Nanobody substitutions against a DUF2493 domain-containing protein

The target is a DUF2493 domain-containing protein from a Nitrospiraceae bacterium, and the binder is a 119-residue nanobody.

Target sequence: MMWYLVSGSRDFPDESLVRETIRRVVQSTDTLLHGGARGVDTWCAEEAKQCGATVLHRPARWETYGRSAGMQRNTDMLKEVVEQADPYHVFLFWDGQSRGTAHMLLMVRKRKLPHTLILPE

Starting design: EVQLQESGGGLVQAGGSLRLSCAASGRTDSIFNVGWFRQAPGKEREFVAEILGFASSTYYADSVKGRFTISRDNAKNTVYLQMNSLKPEDTAVYYCAAGLFRGLGKFYWGQGTQVTVSS

Predicted complex (target, then binder):
């Protein structure tokens, strides 16, 4: 059983790359954790559901953190997967510009966590 | 399982070019990604470049961006690293490594090929 944390740019331009990655990697015994943003998060969640995997959604708490809610959710999801999953892997689909995915990338690299960074063609 | 064999290493003068090859055999349809890593004497192995086994997406270490190009020939089950504008600091043993769709984080490693860049 594998846990996958996915994060990506809301405007990531290559939907088919995201969907094919998840479809080929995720098995029905796996868990996918995502933040529910449009784009990458939504595409990954849909593909994982079609694979029969468990899909966990962690929405941002806008009332608590305002405009920092996305970053706090990302921090919380990373903490959850590091503390509760063995094994796990982080997928980052980044357009090279979005700040939310850059923040997640910084965190996983600083901590040397298992991850894959995927850029568009 | 998957076996990898590197080739194409050698001695080259600074500013020159080399192309490394990583030939894969075995369950090659299970390959998620192929990466190149390098290890200079007395240093830790470091990441160089990566390409997905099923797509054209690539990723490069900052130290090689613009100089190195990774590519794949599916008919030959071979991944290439084209190294241009070589510098003495690129001198290392270069390894290819493959990750599989199931078992991410575990790499199957080749034996390595020496690249020496003289000034």
């Amino acid at each position: 059983m594998m846990w996958y944390l996915v994060s990506g740019s809301r405007d990531f331009p290559d939907e088919s790359l995201v969907r094919e990655t998840i479809r080929r990697v995720v098995q029905s015994t796996d868990t996918l954790l995502h933040g529910g943003a449009r784009g990458v998060d939504t595409w990954c969640a849909e593909e994982a559901k079609q694979c029969g995997a468990t899909v966990l959604h962690r929405p941002a708490r806008w009332e608590t953190y305002g405009r920092s809610a996305g970053m706090q959710r990302n921090t919380d999801m990373l903490k959850e997967v590091v503390e509760q999953a063995d094994p796990y892997h982080v997928f980052l689909f980044w357009d090279g510009q979005s700040r939310g995915t850059a923040h997640m990338l910084l965190m996983v690299r600083k901590r040397k966590l298992p991850h894959t960074l995927i850029l568009p063609e | 399982e998957v076996q990898l064999q590197e080739s194409g290493g050698g001695l080259v003068q600074a500013g020159g070019s080399l192309r490394l090859s990583c030939a894969a055999s075995g369950r090659t349809d299970s390959i998620f990604n192929v990466g190149w890593f390098r290890q200079a004497p007395g240093k830790e192995r470091e990441f160089v470049a990566e390409i997905l086994g099923f797509a054209s997406s690539t990723y490069y270490a900052d130290s090689v961006k613009g100089r190195f190009t990774i590519s794949r020939d599916n008919a030959k089950n071979t991944v290439y690293l084209q190294m241009n504008s070589l510098k003495p600091e690129d001198t290392a043993v270069y390894y290819c490594a493959a990750g599989l769709f199931r078992g991410l984080g575990k790499f199957y490693w080749g034996q390595g090929t020496q690249v020496t860049v003289s000034s």

The starting design has no reliably predicted position on the target. All structures and binding effects here are computed, not measured. Residues are numbered sequentially along each chain, without an antibody numbering scheme. Each step makes its substitutions in the running best, initially the starting design, and is compared with it.

Step 1. Is the F32T variant expected to keep, gain or lose binding? Result: It is likely to lose binding. This CDR1 substitution replaces an aromatic ring with a small polar side chain. Neither version docks reliably, so contacts cannot explain the loss. F32 stays.

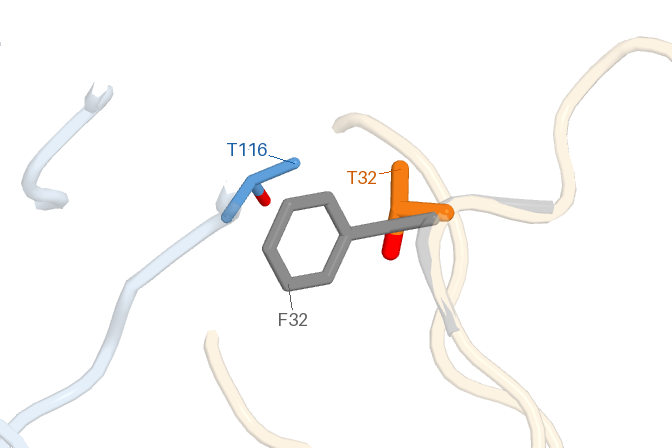
F32T near target T116, with the old binder overlaid on the new pose; in close-ups the old side chain is gray, the new one orange and target residues blue. Only one of the repeated predictions is pictured each time, with dashes for its possible hydrogen bonds; the description keeps to bonds found in a majority of the models.

Step 2. Does F101L reduce binding? Result: Yes, predicted binding falls. Leucine keeps this CDR3 position hydrophobic but removes its ring. With placement still uncertain, the cause is unclear, and F101 is retained.

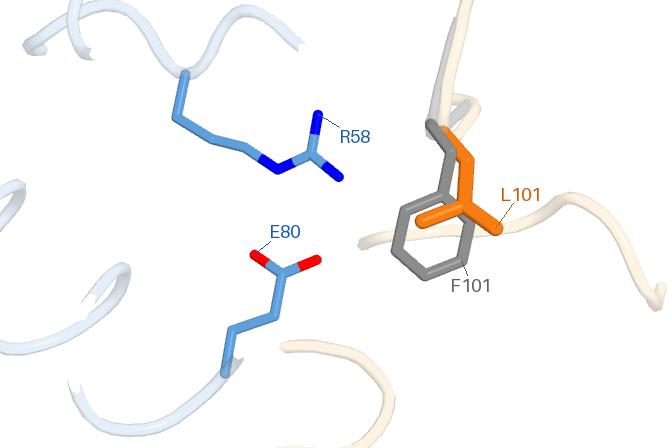
F101L with target R58 and E80, the old binder overlaid on the new pose.

Step 3. A quick check on G105N: gain, loss or wash? Result: A predicted gain. The binder now settles into a defined pose, with N105 in CDR3 resting against M2 on a target strand. Asparagine adds a polar side chain and is less flexible than glycine, either of which may help. G105N joins the running best.

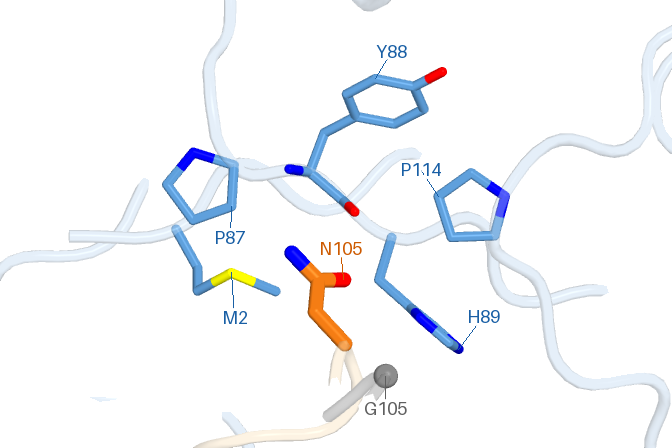
G105N with target M2, P87, Y88, H89 and P114.

Step 4. Does D29W+F32M bring stronger binding than the running best? Result: No, predicted binding weakens sharply. In CDR1, D29 only grazes target R24, whereas F32 packs against target T21, V25, F91 and T116. The variant has no dependable pose. Methionine may fill that largely nonpolar patch less well than a ring, but the bulky tryptophan could also be responsible. Both are dropped.

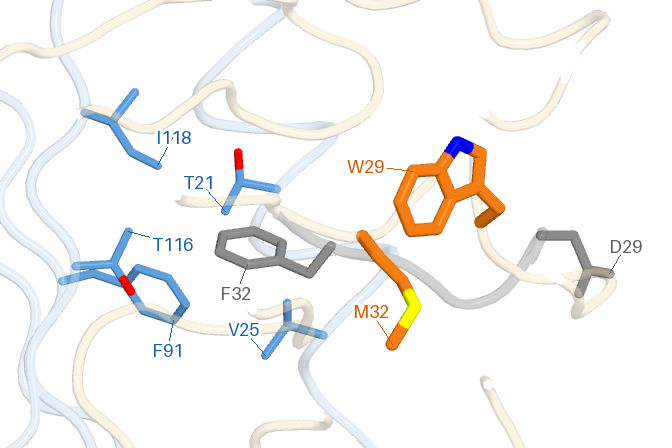
D29W+F32M overlaid on the earlier pose, with target T21, V25, F91, T116 and I118.

Step 5. Does R102L weaken the interaction? Result: Yes, greatly, in the model. R102 in CDR3 hydrogen bonds to the backbone of target R24 and V25, where a helix ends, and lies against target V25 and Q27. Leucine's side chain cannot donate hydrogen bonds, which may be why the pose becomes uncertain. R102 stays.

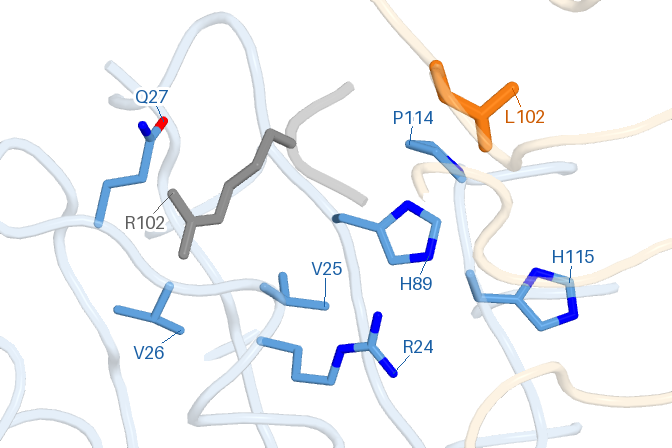
R102L overlaid on the earlier pose, with target R24, V25, V26 and Q27.

Step 6. Should G99R keep, gain or lose binding? Result: It is predicted to gain a great deal. G99 in CDR3 has no lasting target contact, while arginine reaches a target strand and hydrogen bonds to T116 and the backbone of H115. These bonds apparently outweigh the packing lost by binder F32 on target T21 and binder R102 on target V25. G99R is carried forward.

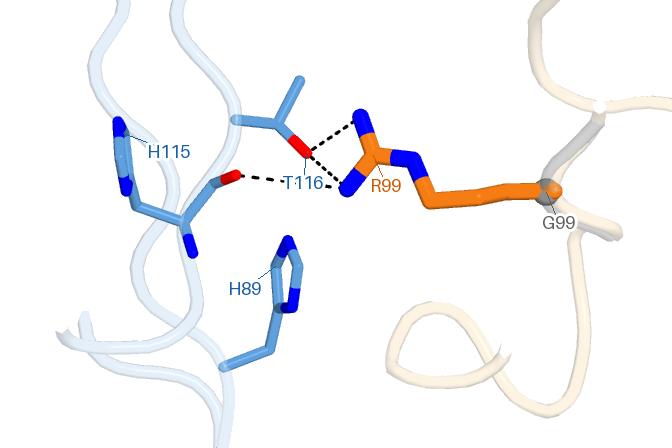
G99R with target H89, H115 and T116.

Step 7. Does S30D reduce binding? Result: No, it increases predicted binding. Neither serine nor the negatively charged aspartate makes steady target contact from this CDR1 position, so the contacts leave the gain unexplained. S30D enters the running best.

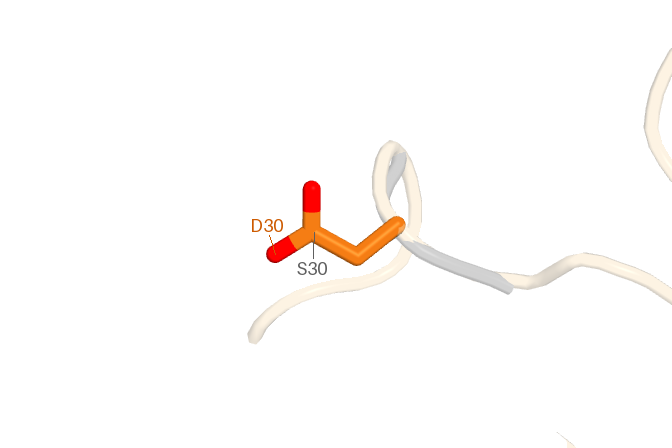
S30D, with no target residue close enough to draw.

Step 8. L52I+R99M: gain, loss or wash? Result: A large predicted loss. Beforehand, L52 in CDR2 packs against target I118 and R99 hydrogen bonds to target T116; afterward, the binder has no reliable placement. Methionine cannot supply arginine's hydrogen bonds, and isoleucine's branching may alter the fit. Their effects cannot be separated, and neither is kept.

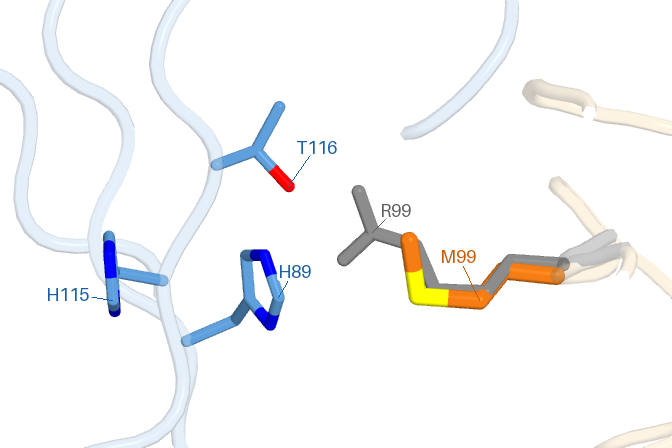
R99M overlaid on the earlier pose, with target H89, H115 and T116.

Step 9. Does R102Q strengthen binding? Result: No, computed binding is much weaker. Glutamine still packs against target Q27 and forms a hydrogen bond with it, but arginine's bonds to the backbone of target R24 and V25 disappear. New packing of binder F101 on target V25 does not compensate. Together with step 5, this suggests that the helix end needs arginine's reach and positive charge, and that polarity alone is insufficient. R102 remains.

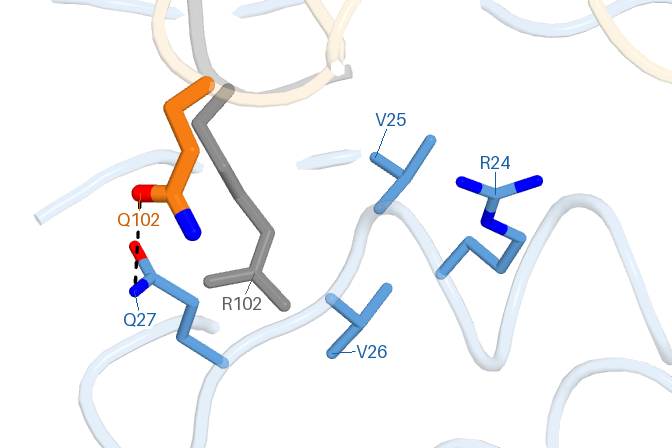
R102Q with target R24, V25, V26 and Q27.

Step 10. Does T58A weaken the interaction? Result: No, the modelled interaction is essentially unaffected. Both side chains merely brush target L119 from CDR2, so threonine's hydroxyl seems to contribute little. The running best keeps T58.

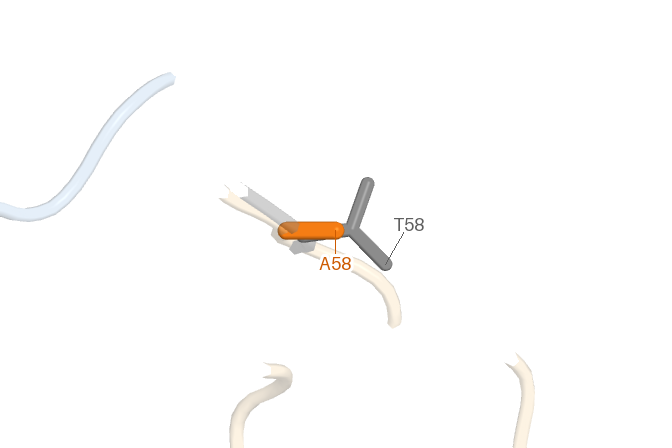
T58A, with no target residue near enough to show.

Step 11. Is S56P+Y59F likely to keep, gain or lose binding? Result: It is expected to lose heavily. Both CDR2 substitutions remove a hydroxyl. S56 loses its hydrogen bond to target E121, and Y59 loses its bond to target R109 and its packing on target L119. Binder R99 and R102 also lose bonds, to target T116 and the V25 backbone respectively, while packing shifts elsewhere. The missing hydroxyls or proline's rigidity may disturb the wider interface. The pair is discarded.

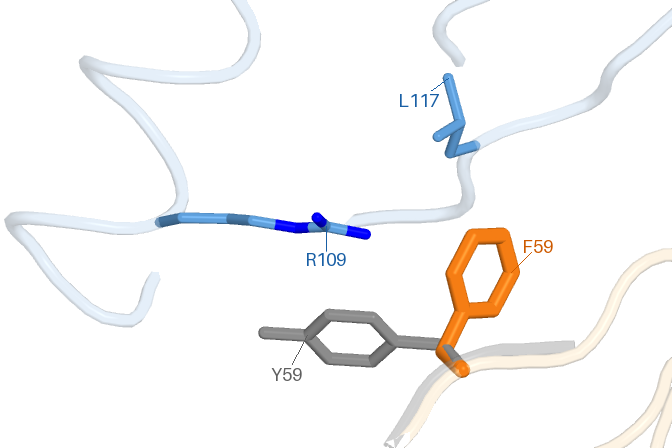
Y59F with target R109 and L117, the old binder overlaid on the new pose.

Step 12. Does N105G reduce binding? Result: Yes, the predicted reduction is large. In the running best, N105 now hydrogen bonds to target H89 and the Y88 backbone and packs on target P114. Glycine holds none of these contacts. Binder Y59 also loses target L117, and binder R102 its bond to the target V25 backbone, suggesting that asparagine steadies the whole pose. N105 is retained.

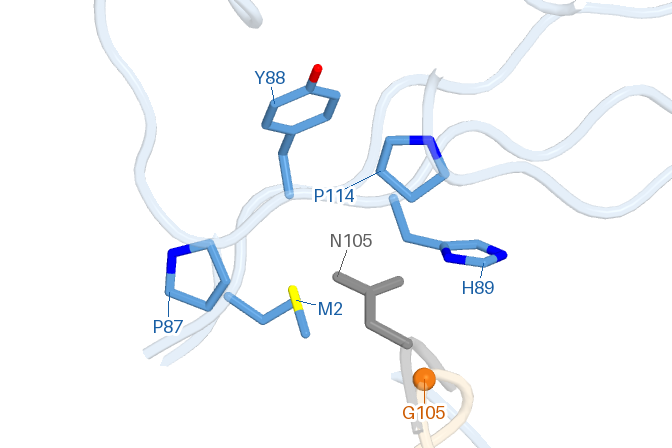
N105G with target M2, P87, Y88, H89 and P114.

Step 13. Checking G53W+F101D: gain, loss or wash? Result: A computed gain. Position 53 in CDR2 has no steady target contact before or after. D101 preserves phenylalanine's packing against target R24 and adds a salt bridge to it. Binder I31 gains a backbone hydrogen bond to that arginine, binder F54 packs against it, and binder R102 regains packing on target V25. Charge pairing is a plausible explanation, but neither substitution is tested alone. Both are carried forward.

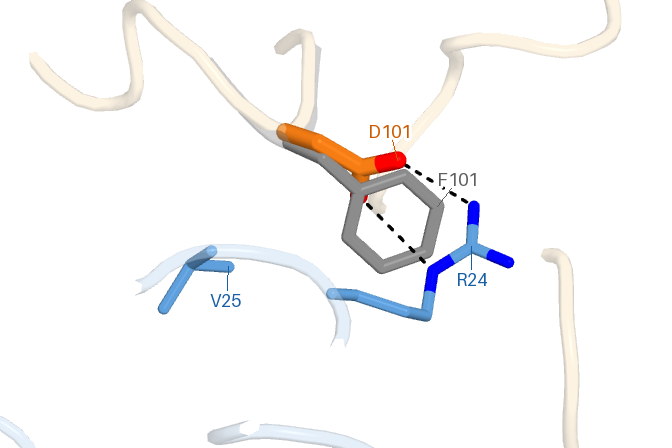
F101D with target R24 and V25.

Step 14. Does S57D+Y59W bind more strongly than the running best? Result: No, predicted binding drops steeply. In CDR2, S57 hydrogen bonds to the backbone of target L119, while Y59 bonds to target R109 and packs on target L117 and L119. The variant cannot be placed with confidence. Aspartate may be repelled by nearby target E121, or tryptophan may fit poorly. Neither is adopted.

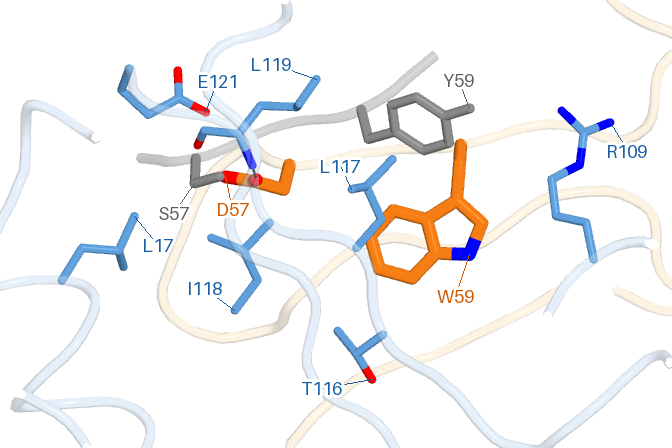
S57D+Y59W with target R109, L117, L119 and E121.

Step 15. Does S57A weaken the interaction? Result: No, it is predicted to stay about the same. Alanine gives up the bond to the target L119 backbone and only skims target L17, L119 and E121. Binder L52 also loses contact with target I118. Both contacts therefore look dispensable here, although S57 stays in the running best.

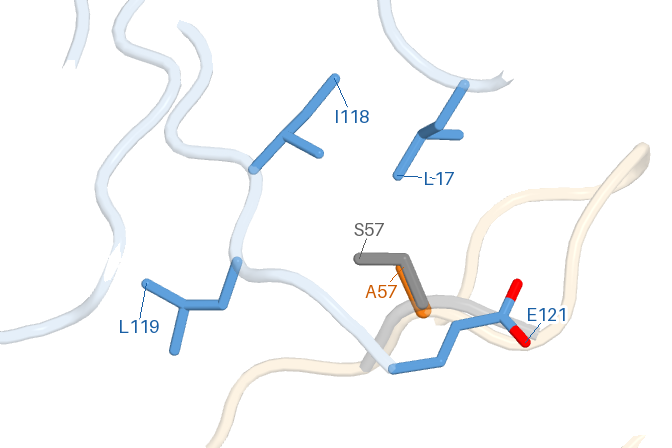
S57A with target L17, I118, L119 and E121.

Step 16. Would N105Y keep, gain or lose binding? Result: It is likely to lose binding. Asparagine's contacts with target Y88, H89 and P114 give way to a glancing touch on target M2, and binder L104 loses its packing on target V25. Since glycine also fares worse, a compact amide appears to suit this site better than either a large ring or no side chain. N105 stays.

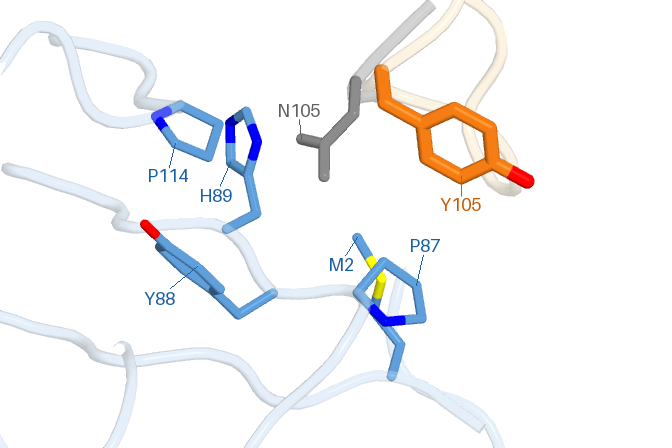
N105Y with target M2, P87, Y88, H89 and P114.

Step 17. Does Y59W+R99K reduce binding? Result: Yes, modelled binding declines. Tryptophan packs on target R109 and L117 but lacks tyrosine's hydrogen bond to R109 and its contact with target L119. Lysine keeps the positive charge yet only brushes target H89, H115 and T116, without arginine's hydrogen bonds. Either loss could account for the decline, and both substitutions are dropped.

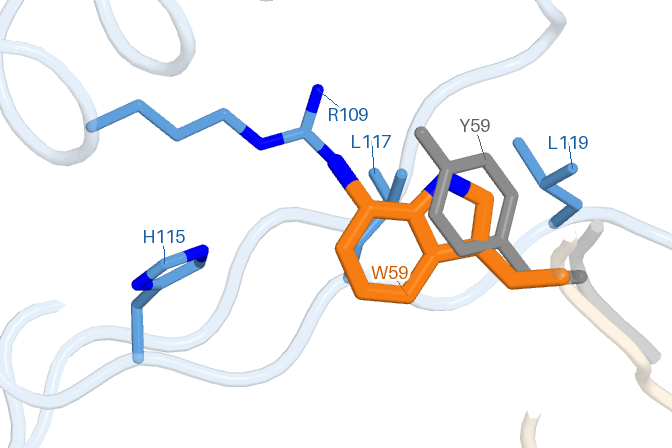
Y59W with target R109, H115, L117 and L119.

Step 18. And A55G: gain, loss or wash? Result: A predicted loss. This CDR2 position trades a faint contact with target L17 for one with target E121. Binder S57 gains a backbone hydrogen bond to target E121, while binder L52 loses target I118. That same packing is lost harmlessly in step 15, so added loop flexibility may be the better explanation. A55 is retained.

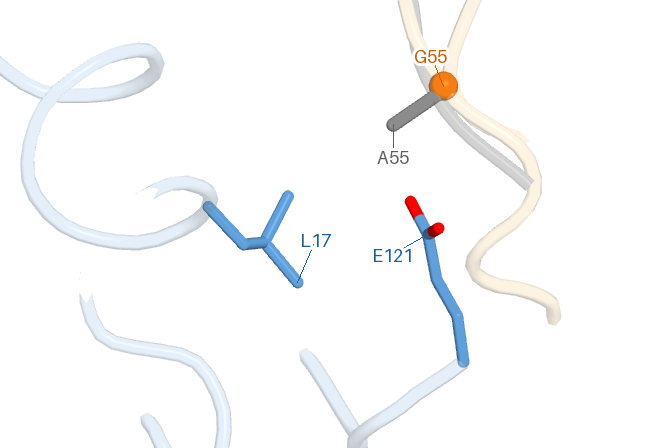
A55G with target L17 and E121.

The overall best design comes from step 13 and carries S30D+G53W+G99R+F101D+N105G's reverse, G105N. It has a confidently modelled interface and is predicted to bind far better than the starting design.

Final design: EVQLQESGGGLVQAGGSLRLSCAASGRTDDIFNVGWFRQAPGKEREFVAEILWFASSTYYADSVKGRFTISRDNAKNTVYLQMNSLKPEDTAVYYCAARLDRGLNKFYWGQGTQVTVSS

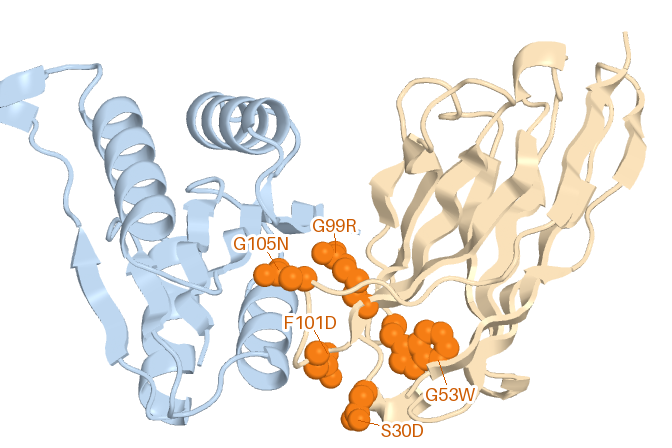
The final complex, with the target pale blue, the binder pale orange and the side chains that differ from the start as orange spheres.

Against this target, the predictions favor a binder whose CDR3 supplies well-placed hydrogen bonds. The clearest preferences are arginine at 99 for target H115 and T116, arginine at 102 for the helix end around target R24, and asparagine at 105 for target Y88 and H89. Aspartate at 101 complements target R24, although its benefit is seen only alongside W53. Binder D30 helps without a direct contact.

Hydrophobic packing supports these bonds: binder F32 and L104 cover the patch around target V25 and F91, and binder F54 lies along the target helix at E20, T21 and R24. Tyrosine at 59 offers a ring for target L117 and L119 and a hydroxyl for target R109, though it is only ever replaced together with another residue.

Binder positions 57 and 58 each tolerate alanine. The predictions argue against leucine or glutamine at 102, glycine at 55, 99 or 105, tyrosine at 105, and combinations that remove the hydrogen bonds of Y59 or R99.